We begin with a 65-residue minibinder and its target, bacterial adenosylmethionine decarboxylase, an enzyme of polyamine synthesis.

The target sequence is: MGASIQPRTSSAPAAVKAKGFHVILDIAGVPAQVCEDDKGILDLLVRAATEAGTNVINSCRYHFGHNSPPGCTCFVMLDESHISAHSYADLGLLAIDVFTCGDTAESKADVITEIICKWLPDVDIRVSRLPRFVLPPGGA

The starting design is: SYEELKKLARENGILELKIEEEKDKVYLLFRYKEGRIRPYSLDIVDNENIVEKIKEVIKEVAKSI

Every structure and outcome here comes from a model's prediction, and none from an experiment.

The binder lays its third strand alongside a strand of the target. Binder residues G35, I37 and P39 make backbone hydrogen bonds with target residues V127, I125 and D122, respectively, and the binder's R38 forms a salt bridge with target D124. Nearby, the binder's first two strands meet a target helix, gathering E20, E22, Y27 and L29 around the target's K118. We compare each variant with the best design so far, which we call the parent.

## Variant 1: G35I

Our first change, G35I, is a large predicted loss. In the parent, this glycine sits in the loop before the third strand and bonds to the backbone of target V127. With isoleucine, the binder cannot be placed reliably. Glycine allows backbone angles that branched residues resist, and the loop may need that freedom.

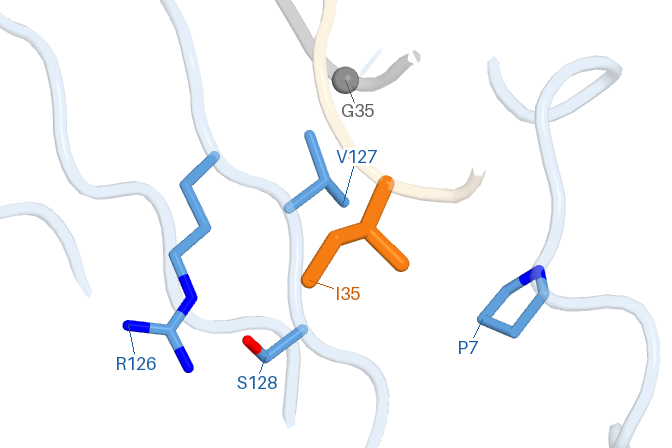
G35I is shown near target P7, R126, V127 and S128, with the old side chain gray, the new one orange and target residues blue. In every panel, a dashed line is a polar contact in that particular model; the text goes by what most predictions agree on, which may be fewer bonds.

## Variant 2: R36Q

Next door, on the third strand, R36Q comes out behind in the prediction. The arginine lies against target R126, putting two positive charges close together. Glutamine keeps the contact and removes the repulsion, so why the loss? Perhaps arginine's broad, flat end stacks on R126 better than a small amide can.

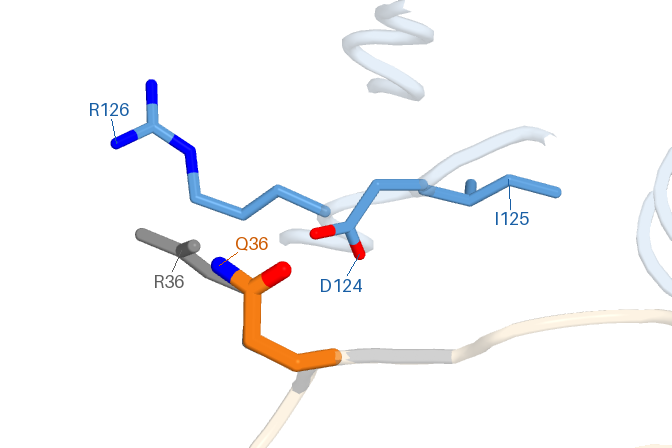
R36Q is shown beside target D124, I125 and R126.

## Variant 3: E20Q

With E20Q, on the first strand, predicted binding is essentially unchanged. The glutamate forms a salt bridge with target K118 but sits near the like charge of target E114. Glutamine hydrogen-bonds to both and rests against K118. Losing an attraction and a repulsion together may be an even trade, and we keep the parent.

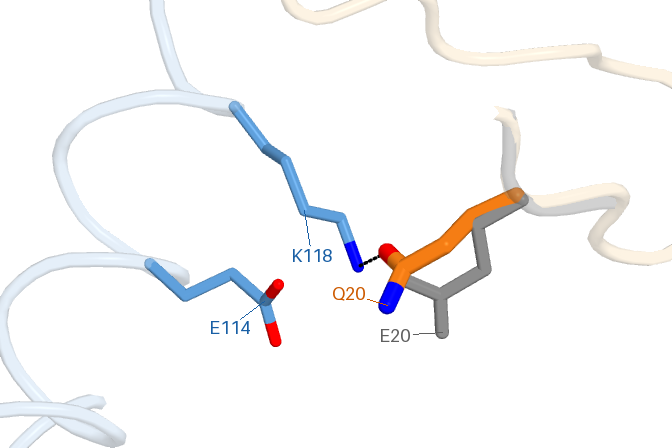
E20Q is shown with target E114 and K118.

## Variant 4: E20M

At the same position, E20M outperforms the parent in silico. Methionine gives up the charge interactions and settles against target E114 and K118. Both have hydrocarbon stems beneath their charged tips, and a flexible nonpolar side chain plausibly suits those stems better than glutamate or glutamine does. We carry M20 forward.

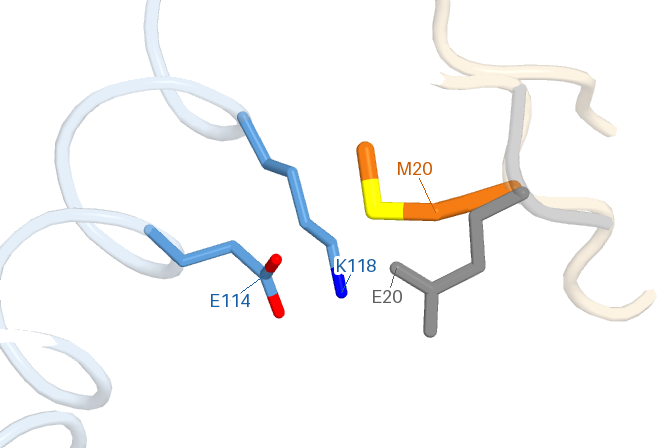
E20M is shown with target E114 and K118.

## Variant 5: P39A

Back on the third strand, P39A is predicted to be very harmful. The parent's proline nestles among target C117, P121, V123 and I125 while its backbone bonds to D122. Alanine leaves no dependable placement for the binder. The ring probably both fills this nonpolar patch and holds the backbone in shape.

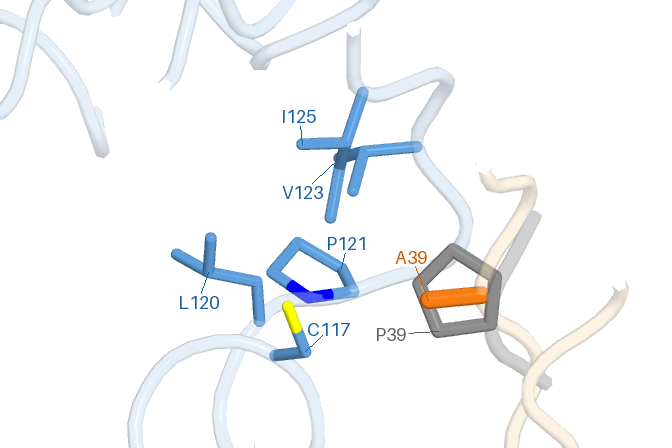
P39A is shown among target C117, L120, P121, V123 and I125.

## Variant 6: P39W

Going larger, with P39W, also falls far behind in the prediction. Proline's fit against the target gives way to an uncertain arrangement, so we have no new contacts to trust. Nonpolar bulk alone seems unable to replace the compact ring.

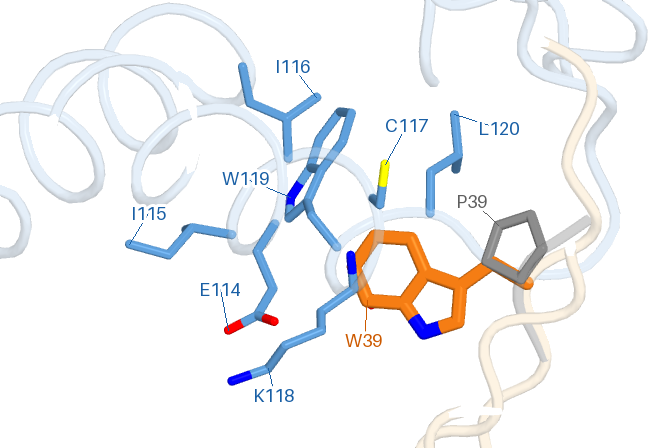
P39W is laid onto the earlier design's pose, beside target residues E114 through L120.

## Variant 7: R36K

R36K keeps the positive charge, and predicted binding is sharply reduced. Where arginine leans on target R126, the lysine variant finds no convincing way to sit. Lysine lacks arginine's flat end, which suggests that shape matters at this position.

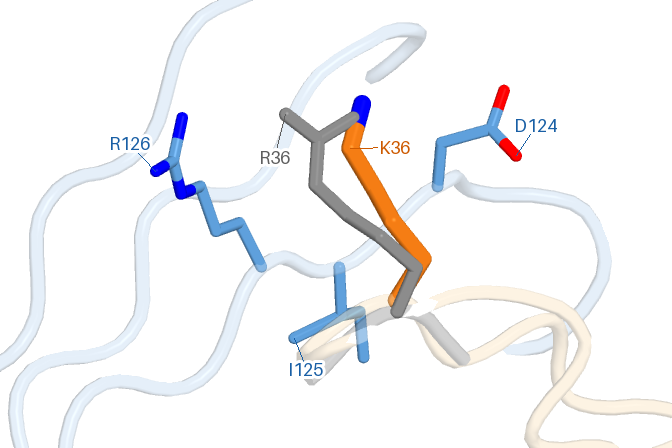
R36K is shown beside target D124, I125 and R126.

## Variant 8: Y27F

On the second strand, Y27F is predicted to be harmless, with no real gain. Either ring lies against target K118, so the hydroxyl appears dispensable. The parent keeps its tyrosine.

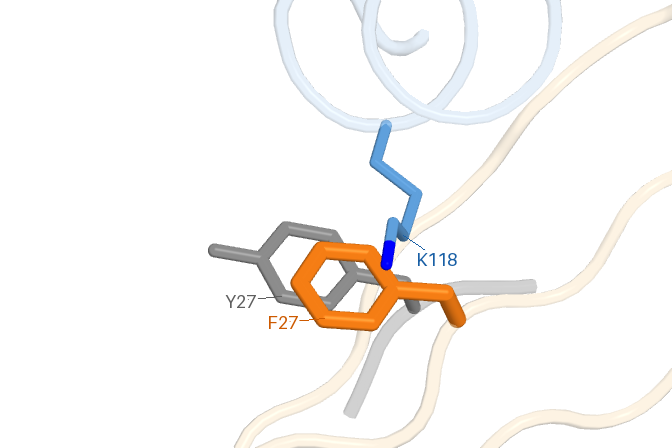
Y27F is shown with target K118.

## Variant 9: S41W

S41W, on the third strand, brings a predicted gain. Serine only grazes target P121, whereas tryptophan spreads across K118, W119, L120 and P121, where the target helix runs into a loop. The binder's Y40 also gains a hydrogen bond to target D122. Covering more nonpolar surface is the likely benefit, and W41 joins the parent.

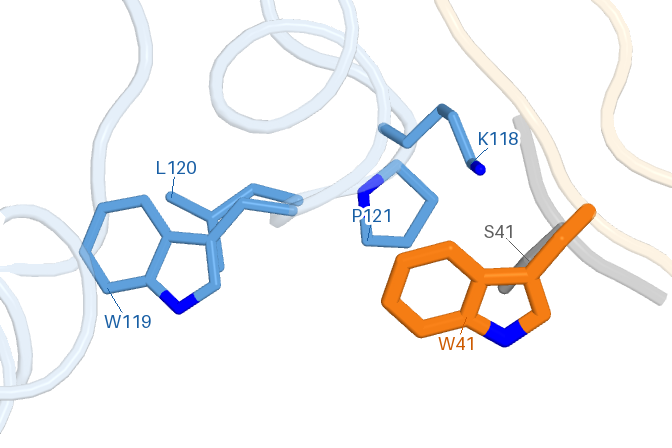
S41W is shown with target K118, W119, L120 and P121.

## Variant 10: P39K

On this new parent, P39K underperforms badly in silico. Proline touches target V123 and I125 and bonds to the D122 backbone, but with lysine the binder's position becomes uncertain. A long, charged chain is presumably a poor match for that nonpolar spot.

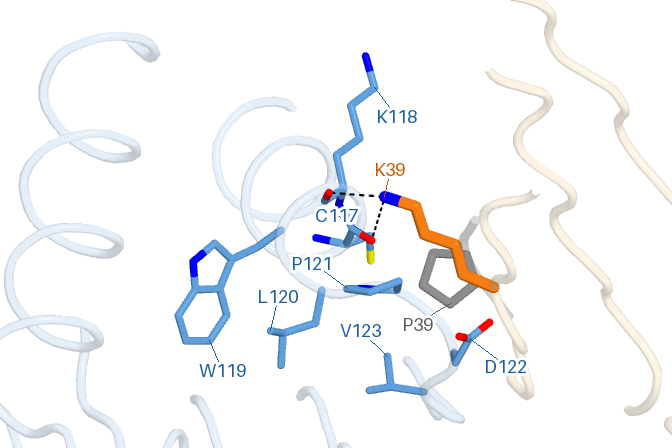
P39K is shown beside target residues C117 through V123.

## Variant 11: R36Y

With R36Y, predicted binding is improved. Tyrosine keeps the contact with target R126 without the opposing positive charge, although the binder's Y32 no longer rests against target D124. An aromatic face can attract arginine through a cation–π interaction, which could explain why tyrosine helps where glutamine and lysine hurt. We carry Y36 forward.

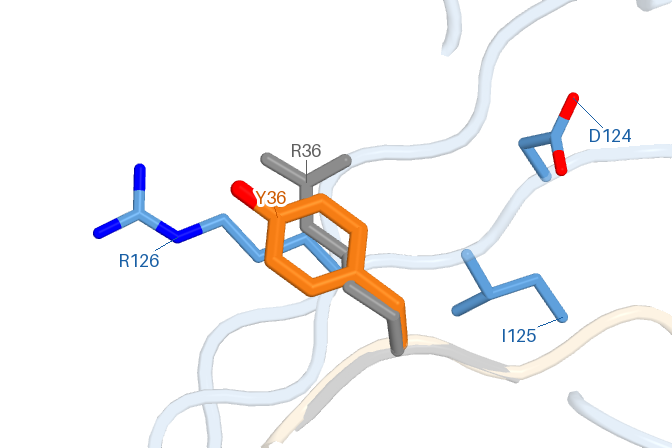
R36Y is shown beside target D124, I125 and R126.

## Variant 12: Y36Q

Now Y36Q comes out far behind in the prediction. Both side chains are neutral and both touch target R126, so the contacts alone don't explain the gap. The result does fit our inference that this position favors a broad, flat surface.

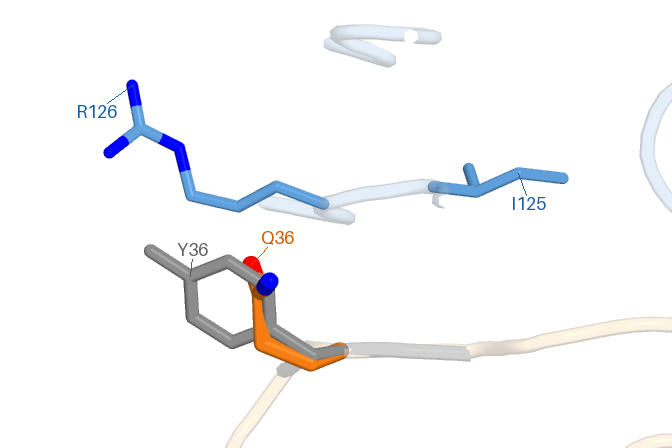
Y36Q is shown with target I125 and R126.

## Variant 13: P39K

P39K returns, this time with Y36 in place, and is again a large predicted loss. Proline's contacts with target D122, V123 and I125 give way to no reliable arrangement. The gain at position 36 apparently cannot compensate.

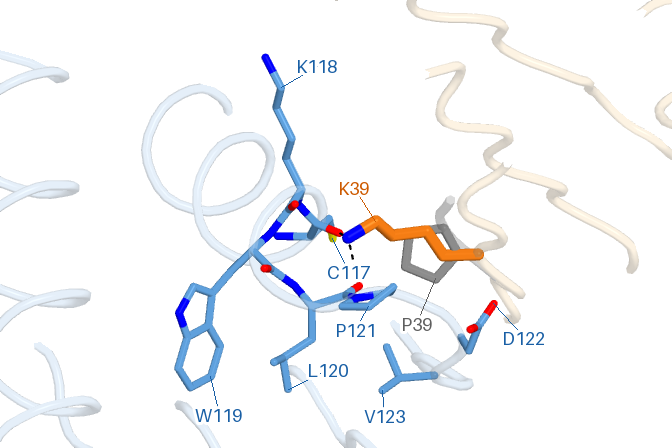
P39K is shown with target residues C117 through V123.

## Variant 14: Y2F

In the binder's first helix, Y2F leaves predicted binding about the same. Neither residue makes lasting contact with the target. Elsewhere, the binder's W41 loses touch with target K118 at no evident cost, and the parent stands.

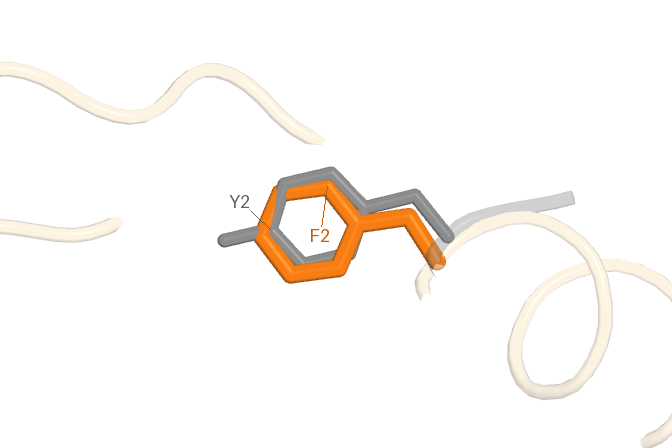
Y2F is shown, with no target residue close enough to draw.

## Variant 15: R10K

R10K, in the same helix, comes out about level in the prediction. Arginine and lysine carry the same charge and neither steadily engages the target, so there is probably little to disturb. We keep R10.

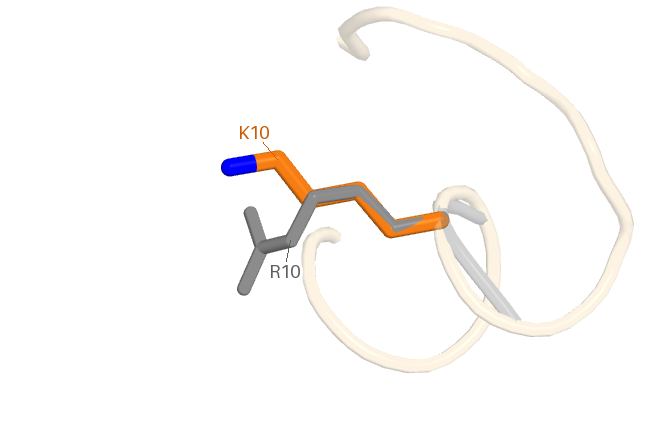
R10K is shown, with no target residue near enough to appear.

## Variant 16: W41S

Restoring serine with W41S underperforms the parent in silico. Broad contact with target K118 through P121 shrinks to a brush against P121. The binder's P39 picks up contact with target C117, but that seems too little to replace the tryptophan.

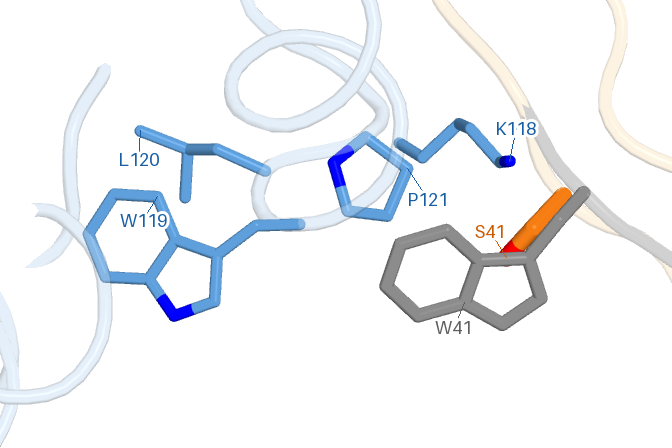
W41S is shown with target K118, W119, L120 and P121.

## Variant 17: P39W

When P39W is made on the present parent, predicted binding is greatly reduced. This time we have a structure to read. Tryptophan keeps the backbone bond to target D122 but lies against C117 and K118 instead of V123 and I125.

The binder's I37 gains contacts with target C117, I125 and V127. However, its M20 comes away from target E114 and K118, and its K18 loses a salt bridge to E114. The bulky ring seems to pry the first strand from the target helix.

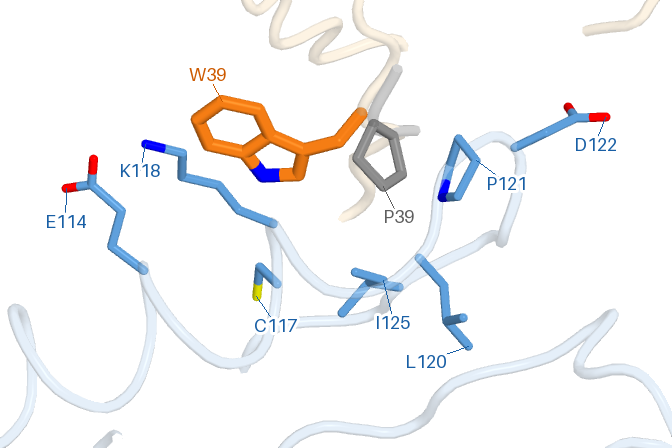
P39W is shown among target residues including E114, C117, K118, D122 and I125.

## Variant 18: K18G

On the first strand, K18G is predicted to be harmful. Lysine forms a salt bridge with target E114, while glycine makes no stable contact, and the binder's W41 also loses touch with target K118. The missing charge pair is a likely cause, though glycine may also loosen the strand. K18 stays.

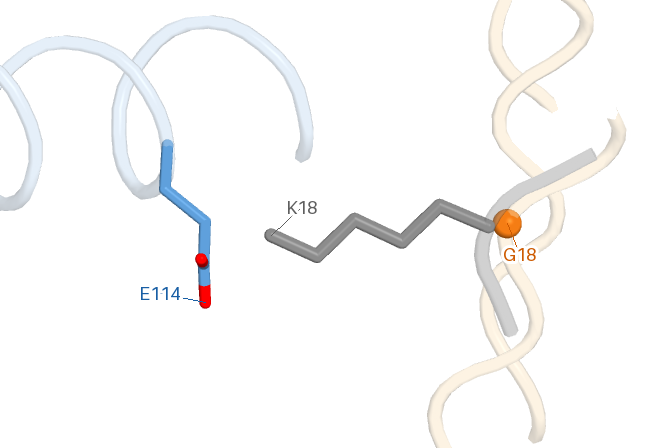
K18G is shown with target E114.

## What this target wants

The best design overall carries E20M, R36Y and S41W. It comes out far ahead of the start in the prediction, with a confidently modelled interface.

Its sequence is: SYEELKKLARENGILELKIMEEKDKVYLLFRYKEGYIRPYWLDIVDNENIVEKIKEVIKEVAKSI

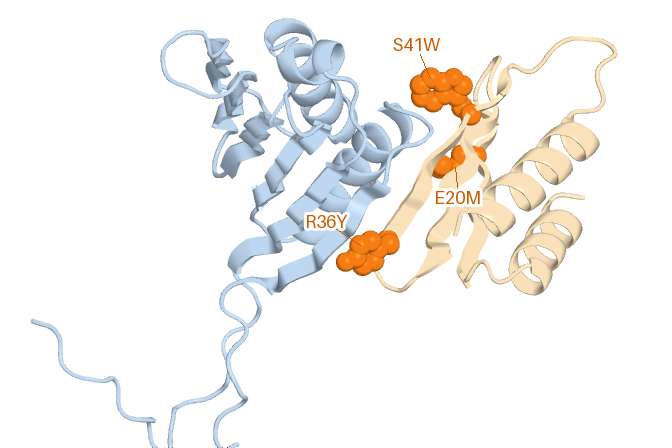
The final complex is shown with the target pale blue, the binder pale orange and the side chains that differ from the start as orange spheres.

So what do we take away? The predictions favor a binder that pairs its backbone with the target's D122 to V127 stretch through G35, I37 and P39. Along that strand, they favor an aromatic ring at 36 against target R126, and a large nonpolar ring at 41 over target K118 through P121. Binder Y32 and R38 hold target D124, and Y40 holds D122, though no variant tests those side chains.

At the target helix, the predictions favor a positive charge at binder position 18 for E114, and a flexible nonpolar residue at 20 across E114 and K118. Target K118 also meets the binder's untested E22 and a ring at 27, where tyrosine and phenylalanine serve about equally.

They argue against glutamine or lysine at 36, and against trimming 18 or 41 to a small residue. They also strongly favor keeping glycine at 35 and proline at 39, where every replacement tried is a large predicted loss.